# Mutating a helical minibinder against a bacterial NUDIX hydrolase

The target was a bacterial NUDIX hydrolase, from a family of enzymes that typically cleave nucleoside diphosphate derivatives.

Target sequence: MDLPKHVLVVSCLVRNGDNEVLLVKHHIRGWELPQGRVEEGEALIFALSREVLEEAGVTISHAKPTVIWSKISAPTTLILCFTALYASGELTPSDETPEVKWCSEGEVFQWVSHPVNRDRIHSLLETHDTLQFRSYTTAPYRVLS

The starting design was a 63-residue minibinder with two helices.

Starting sequence: DLEEELEEVEELTAIWDRKSRKMIRKAEESGNPELVAFLKRVFARKRRKNRRRRRALLAALAR

Here is the predicted structure of the unmutated complex.
Amino acid sequence: MDLPKHVLVVSCLVRNGDNEVLLVKHHIRGWELPQGRVEEGEALIFALSREVLEEAGVTISHAKPTVIWSKISAPTTLILCFTALYASGELTPSDETPEVKWCSEGEVFQWVSHPVNRDRIHSLLETHDTLQFRSYTTAPYRVLS
Amino acid sequence: DLEEELEEVEELTAIWDRKSRKMIRKAEESGNPELVAFLKRVFARKRRKNRRRRRALLAALAR
């Protein structure tokens, strides 16, 4: 009997001292938050910090789990979304993310066009007392809760 | 263009190698061994990925 499996993804809304949000440009998906898969045997906060460093060249502190987005269509995925603070480093593009930027919070939606990414960012910009849970499908895209 | 991609990979590799040395040096100066270990692990992983991509591009150009 096969055990159920989910892809695990971490994603991070990183703010700096000027109230700007870190965006990376993916070749296919466009502008989005830094994100990536959690490797087998990799600690969750390590994976988060690693992805931000690999994609944008910066370190973070004060990572706080904020929203979990559950993709219930195939491939099933848990997207663990954090907020965090910029700590150090200069923005540096990478092979998979050729453009990186600090974007004022009020302008984020001028750059981010994909509805999945827009809804994810909306959920992270809202103030929450407790960890939030959302679910969605793709093909078609639909937020369920 | 494969040759253009190879030049970009080599350029990015050089940039990230310089960056990794600078960040690791600062972390060592601050006396933060956990940060040093983190940086070394991540930059080694990234260097390995860049080398793999470079090899793939060279193989494609040789065909």
């Amino acid at each position: 009997m096969d055990l159920p499996k989910h892809v695990l993804v971490v994603s991070c809304l990183v703010r700096n001292g000027d109230n700007e949000v870190l965006l990376v440009k993916h070749h296919i998906r466009g502008w989005e938050l830094p994100q990536g898969r959690v490797e087998e045997g990799e600690a969750l906060i390590f994976a988060l910090s690693r992805e931000v460093l690999e994609e944008a060249g910066v370190t973070i502190s004060h990572a706080k789990p904020t929203v979990i987005w559950s993709k219930i269509s195939a491939p099933t995925t848990l997207i663990l979304c954090f907020t965090a603070l910029y700590a150090s480093g200069e923005l540096t593009p990478s092979d998979e993310t050729p453009e990186v930027k600090w974007c004022s919070e009020g302008e984020v939606f001028q750059w981010v066009s994909h509805p999945v990414n827009r809804d994810r960012i909306h959920s992270l910009l809202e103030t929450h007392d407790t960890l939030q849970f959302r679910s969605y499908t793709t093909a078609p895209y639909r937020v369920l809760s | 263009d494969l040759e253009e991609e190879l030049e970009e990979v080599e350029e990015l590799t050089a940039i990230w190698d310089r960056k990794s040395r600078k960040m690791i040096r600062k972390a060592e100066e601050s006396g933060n061994p956990e940060l040093v270990a983190f940086l070394k692990r991540v930059f080694a992983r990234k260097r390995r990925k860049n080398r793999r991509r470079r090899r793939a591009l060279l193989a494609a150009l040789a065909r």

The site on the target comprised a helix face (Phe46, Ser49, Arg50, Leu53, Glu54), the strand residues Thr59 and Ser88, and loops carrying Glu39, Gly57 and much of the stretch from Gly89 to Glu96. All structures and effects on binding described here were computed, and none was tested experimentally. Each candidate was made from the best design so far, called the parent, and compared with it.

## 1. L12Q/K46E

The binder's Leu12, in helix 1, lay against the target's Asp95, while Lys46, in helix 2, hydrogen-bonded to the backbone of the target's Glu54. The candidate ranked far worse, with no reliable binding pose. Glutamate cannot donate that hydrogen bond and may have been repelled by the acidic surroundings, though Gln12 could also have contributed.

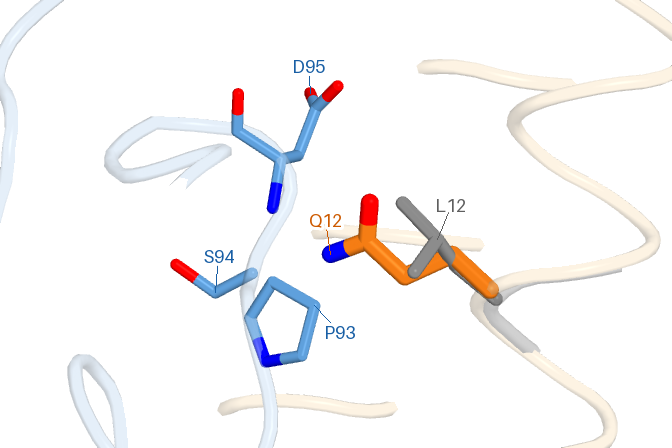
L12Q overlaid on the parent's pose near target Pro93, Ser94 and Asp95, with the old side chain gray, the new one orange and target residues blue. Each close-up shows one of several predicted models, with close polar atoms joined by dashes; only those that persist from model to model count as bonds in the text.

## 2. F38L/L39E/R53Q

In the binder's helix 2, Phe38 covered the target's Phe46, Ser49, Arg50 and Leu53. Binder Leu39 grazed target Leu53 and Thr59, and binder Arg53 formed a salt bridge with target Asp95. By the model, this candidate was much less likely to bind. It could not be placed with confidence, perhaps because shrinking the ring and adding a charge beside it spoiled the hydrophobic contact.

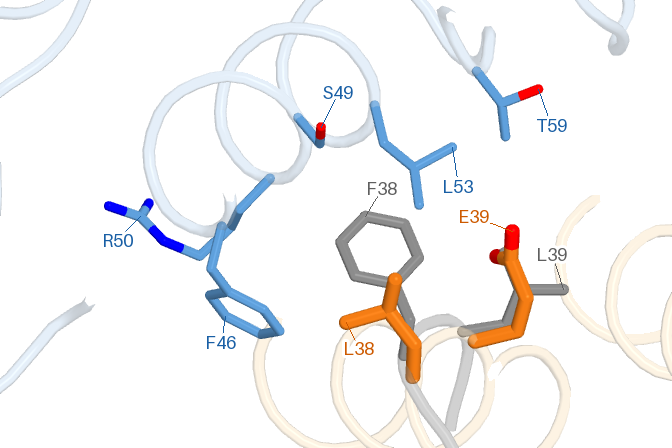
F38L and L39E on the parent's pose, with target Phe46, Ser49, Arg50, Leu53 and Thr59.

## 3. W16D/R45K

The binder's Trp16 rested on the target's Gly57 and Thr92 and hydrogen-bonded to the Pro93 backbone. Binder Arg45 paired with target Glu39 and Glu54 while lying against the like-charged Arg50. The ranking fell sharply, and no convincing complex emerged. Lysine kept the charge, so replacing the broad indole with a small acid seemed the likelier cause, although the two were not separated.

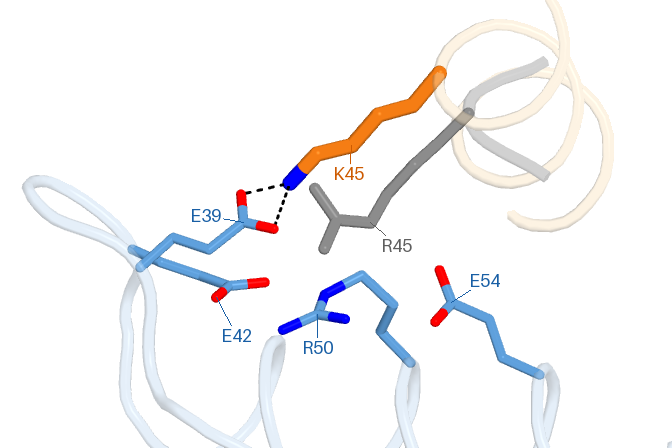
R45K among the target's Glu39, Glu42, Arg50 and Glu54.

## 4. L12V/K19D/R53L

The binder's Leu12 and Arg53 both met the target's Asp95. Binder Lys19 lay along target Gly57 and Thr92, hydrogen-bonding to Thr92 and to the backbones of Gly57 and Glu90. This combination ranked far below the parent and had no dependable pose. Backbone carbonyls suit a long hydrogen-bond donor, so the short, negative Asp19 was a plausible culprit.

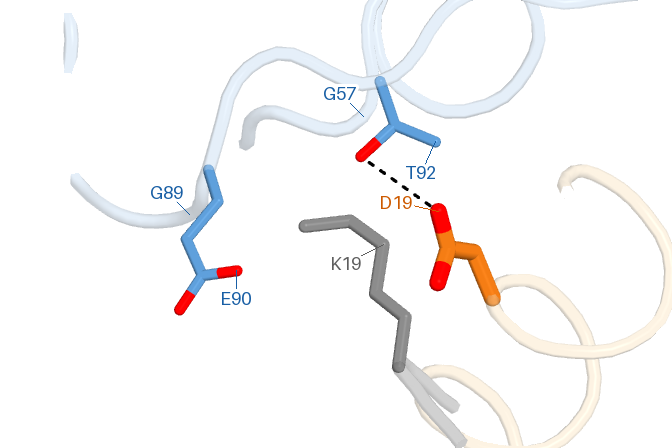
K19D beside the target's Gly57, Gly89, Glu90 and Thr92.

## 5. E4Q/E8Q/E11R

These glutamates, early in the binder's helix 1, made no lasting contact with the target. The candidate was more likely to bind, by the model, and became the parent. The new side chains also stayed off the target, but binder Leu12 now reached target Ser94 as well. Making this end of the helix less negative may have eased its approach to the loop carrying the target's Asp95 and Glu96.

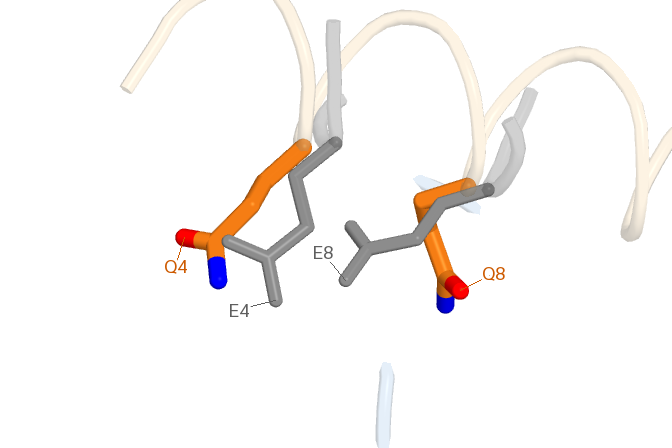
E8Q and E4Q, with no target residue near enough to draw.

## 6. L12F/F38Y/R53H

In the new parent, binder Leu12 touched target Ser94 and Asp95, binder Phe38 covered the target helix, and binder Arg53 paired with Asp95. The result ranked much worse. Phe12 added contact with target Pro93, and His53 only brushed Asp95. Tyr38 hydrogen-bonded to the backbone of target Ser49 and Arg50 but kept its packing only with Leu53. Those hydrogen bonds may have been a poor trade for broad nonpolar contact.

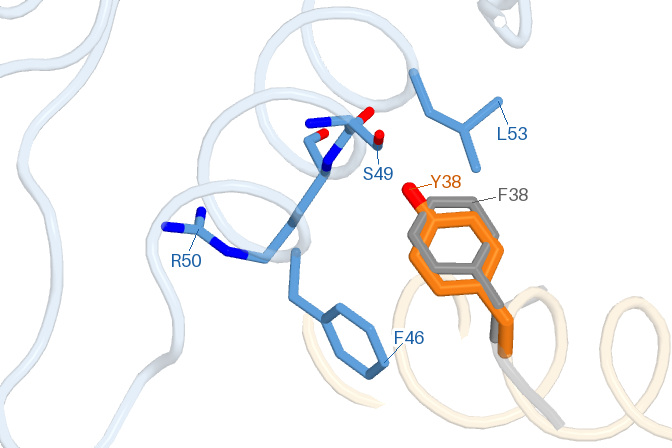
F38Y against the target's Phe46, Ser49, Arg50 and Leu53.

## 7. F38M/R45A/K49R

Along the binder's helix 2, Phe38 sat on the target helix, Arg45 bridged target Glu39 and Glu54, and Lys49 lightly touched target Glu96. The model judged binding far less likely and gave no trustworthy pose. Flexible methionine lacks a flat ring and alanine cannot form salt bridges, so either loss could have been responsible.

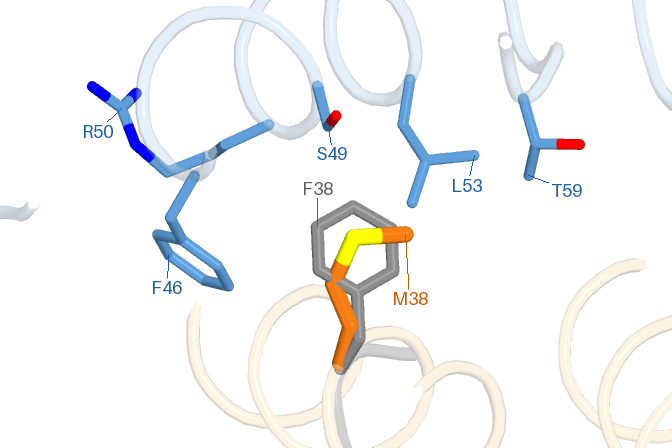
F38M near the target's Phe46, Ser49, Arg50, Leu53 and Thr59.

## 8. L12K/L39F/R41Y

The binder's Leu12 contacted the target's Ser94 and Asp95, binder Leu39 skimmed target Leu53 and Thr59, and binder Arg41 leaned on target Phe46. This candidate ranked about level with the parent, which was kept.

Lys12 formed a salt bridge with target Asp95, while binder Arg53 lost its own. Phe39 settled onto target Leu53 and Thr59, Tyr41 kept the Phe46 contact, and binder Lys46 gained packing against target Glu54. These positions apparently had some latitude, although gains and losses could have cancelled.

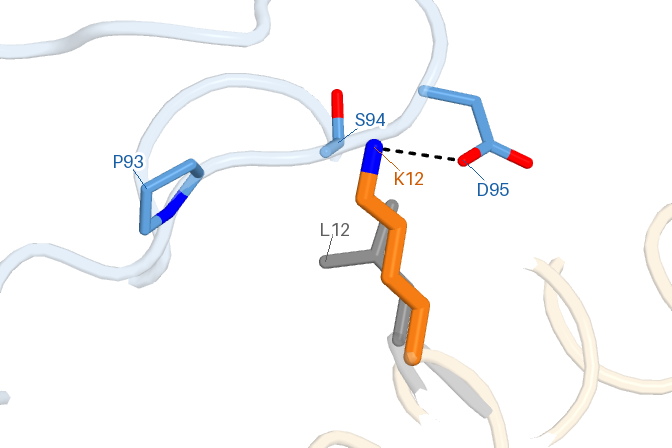
L12K next to the target's Pro93, Ser94 and Asp95.

## 9. W16M/R45H/K49A

Binder Trp16 lay over target Gly57, Thr92 and Pro93. Binder Arg45 paired with target Glu39 and Glu54, and binder Lys49 just reached target Glu96. A far worse ranking followed, without a credible pose. Methionine lacks the indole's hydrogen-bond donor, and the other mutations removed positive charge facing the target's acids, so several explanations fitted.

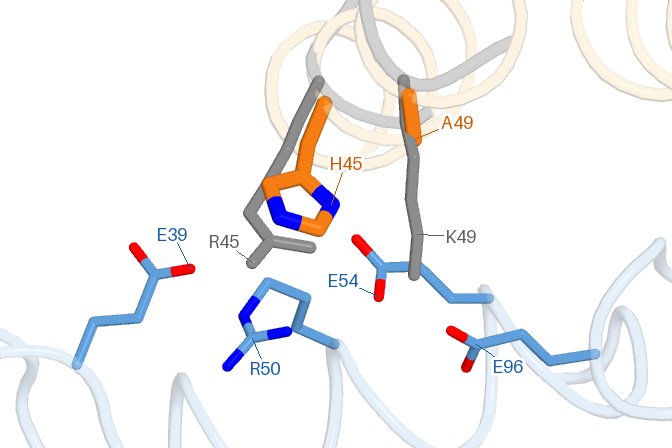
R45H and K49A overlaid on the parent's pose, with target Glu39, Arg50, Glu54 and Glu96.

## 10. K19L/V42L/F43K

The binder's Lys19 hydrogen-bonded to the target's Gly57, Glu90 and Thr92. Binder Val42 nestled against target Arg50, Leu53 and Glu54, and binder Phe43 also touched Leu53. Binding became much less likely, by the model, and the pose was uncertain. The mutations put a nonpolar group among hydrogen-bond acceptors and a charge beside a leucine, both plausible mismatches.

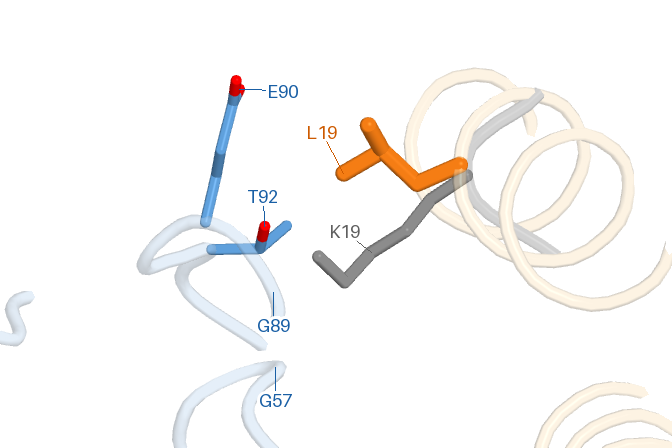
K19L on the parent's pose near target Gly57, Gly89, Glu90 and Thr92.

## 11. W16Q/M23Q

In the binder's helix 1, Trp16 covered the target's Gly57, Thr92 and Pro93, and Met23 contacted the target's Leu53. The pair ranked far worse and yielded no well-defined complex. Glutamine can donate a hydrogen bond, but it probably could not replace the nonpolar surface of these side chains.

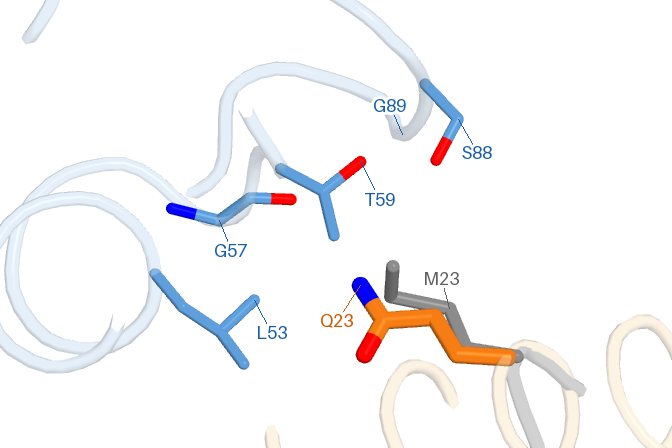
M23Q superimposed on the parent's pose, with target Leu53, Gly57, Thr59, Ser88 and Gly89.

## 12. L12F/F43L

Binder Leu12 sat against target Ser94 and Asp95, and binder Phe43 against target Leu53. The model made this candidate far less likely to bind.

Phe12 again added target Pro93, while Leu43 had no stable target contact. Binder Trp16 picked up target Leu53 but lost its hydrogen bond to Pro93, and binder Val42 and Lys46 lost their contacts with target Glu54. A bulkier residue at 12, a smaller one at 43, or both may have shifted how the helices sat.

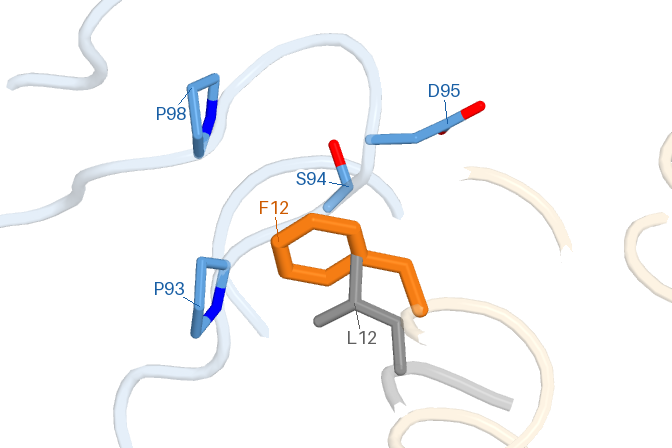
L12F beside the target's Pro93, Ser94, Asp95 and Pro98.

## 13. V9N/K22Q

The binder's Val9 had no persistent target contact, and its Lys22, initially paired with the target's Glu90, now only grazed it. This candidate ranked better and took over as the parent.

Asn9 lightly touched target Asp95, and Gln22 stayed clear of the target. Binder Lys49 gained a salt bridge with target Glu54, while binder Arg53 lost the one with Asp95. The new pairing may have helped, but the contacts did not clearly explain the gain.

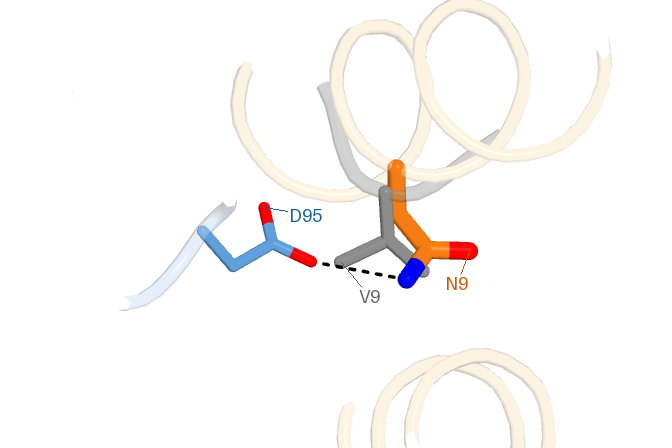
V9N near the target's Asp95.

## 14. W16Q/K19V

Binder Trp16 now packed against target Glu54, Gly57 and Thr92, still hydrogen-bonding to Pro93, and binder Lys19 held its bonds to Gly57, Glu90 and Thr92. The candidate placed far behind the parent, with no reliable pose. Losing both the indole and the lysine's amine probably left helix 1 little hold on the target loops.

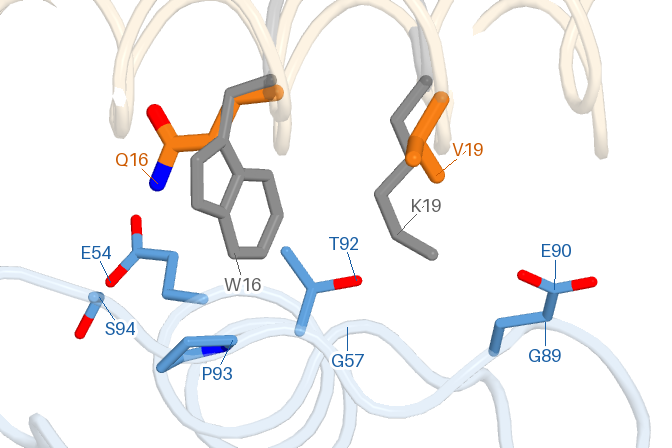
W16Q and K19V on the parent's pose, with target Glu54, Gly57, Glu90, Thr92 and Pro93.

## 15. W16Q/K19A/M23H

The binder's Trp16 and Lys19 shared the target's Gly57 and Thr92, and its Met23 met the target's Leu53. By the model, binding was far less likely, and no pose could be trusted. Much of helix 1's contact face had become smaller or more polar, which could explain the drop without singling out one mutation.

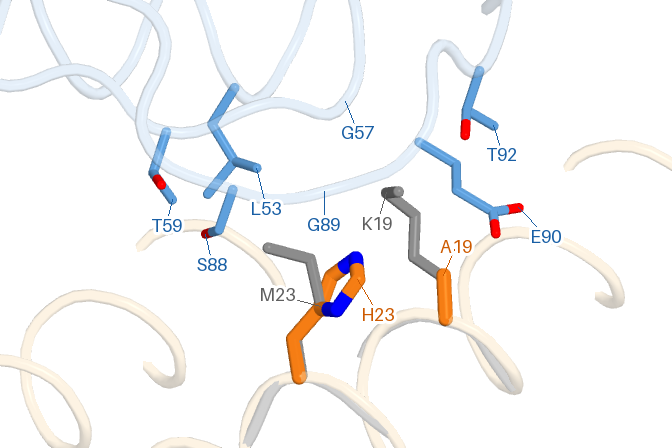
M23H and K19A overlaid on the parent's pose near target Leu53, Gly57, Glu90 and Thr92.

## 16. L12T/W16M/R45D

Binder Leu12 and Trp16 lined the target loop from Thr92 to Asp95, while binder Arg45 bridged target Glu39 and Glu54. The ranking was much worse, and the binder found no convincing placement. Besides the loss of the indole, an aspartate facing glutamates would be expected to turn attraction into repulsion.

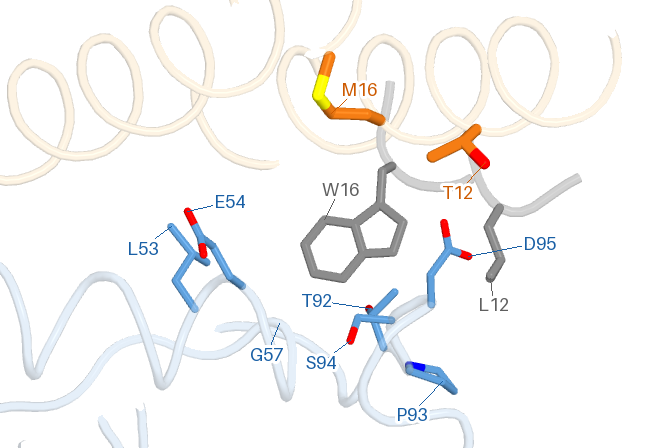
W16M and L12T with the target's Glu54, Gly57, Thr92, Pro93, Ser94 and Asp95.

## 17. L12I/K19A

The binder's Leu12 touched the target's Ser94 and Asp95, and its Lys19 hydrogen-bonded to the target's Gly57, Glu90 and Thr92. This candidate ranked far worse.

Ile12 kept leucine's contacts and added target Pro93, while binder Trp16 gained target Ser94 and binder Met23 gained target Gly89. Ala19, however, only brushed Thr92. The extra packing apparently could not make up for the lysine's hydrogen bonds, though a cost from Ile12 was not excluded.

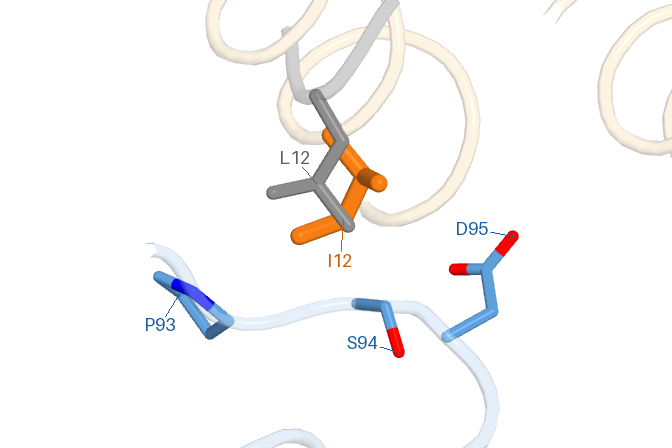
L12I against the target's Pro93, Ser94 and Asp95.

## 18. M23Q/V42I

Binder Met23 and Val42 both contacted target Leu53, with Val42 also touching Arg50 and Glu54. The candidate was less likely to bind, by the model.

Gln23 made only glancing contacts around target Leu53, and Ile42 added target Phe46. Binder Lys19 gained a salt bridge with target Glu90 but lost its Gly57 packing and its backbone hydrogen bonds, and binder Lys49 came near the like-charged target Arg50. Looser packing at 23 or extra bulk at 42 may have displaced those lysines.

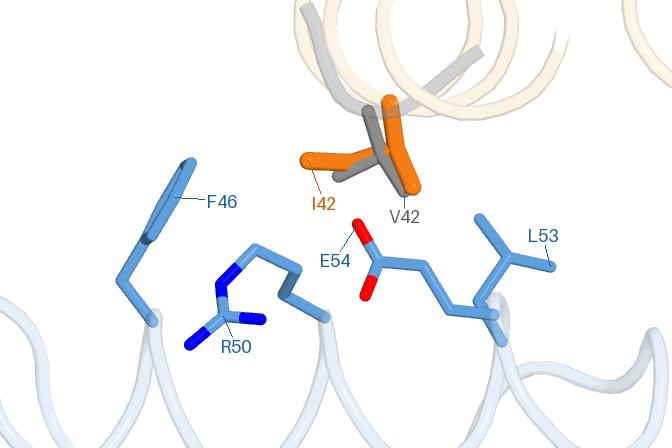
V42I among the target's Phe46, Arg50, Leu53 and Glu54.

## What the predictions favored

The best design was candidate 13, carrying E4Q/E8Q/V9N/E11R/K22Q. It ranked far better than the starting design, and its predicted interface was confident.

Final sequence: DLEQELEQNERLTAIWDRKSRQMIRKAEESGNPELVAFLKRVFARKRRKNRRRRRALLAALAR

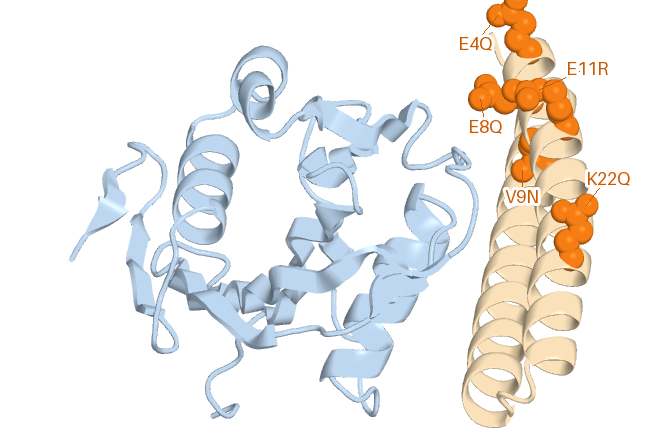
The final complex, with the target pale blue, the binder pale orange and the side chains that differ from the start as orange spheres.

Both improvements came from the margins of the interface, in helix 1: one removed acidic residues, and the other placed neutral amides at 9 and 22. Every candidate had several mutations, so the preferences of individual positions remained inferences.

Against the target's loops, the predictions favored a large aromatic hydrogen-bond donor at binder position 16 and a long lysine at 19 to reach the backbone of Gly57 and Glu90. Around the target's Leu53, they favored nonpolar side chains: binder Met23, Phe38, a compact Val42 and Phe43. The target's Glu39, Glu54 and Glu96 were matched by positive charge from binder Arg45 and Lys49, with Lys46 bonding to the Glu54 backbone.

Binder positions 12, 39 and 41 tolerated one joint change, and the salt bridge from binder Arg53 appeared dispensable. The changes to avoid were acids on the contact face, smaller or more polar residues in the hydrophobic patch, and extra packing gained at the expense of backbone hydrogen bonds.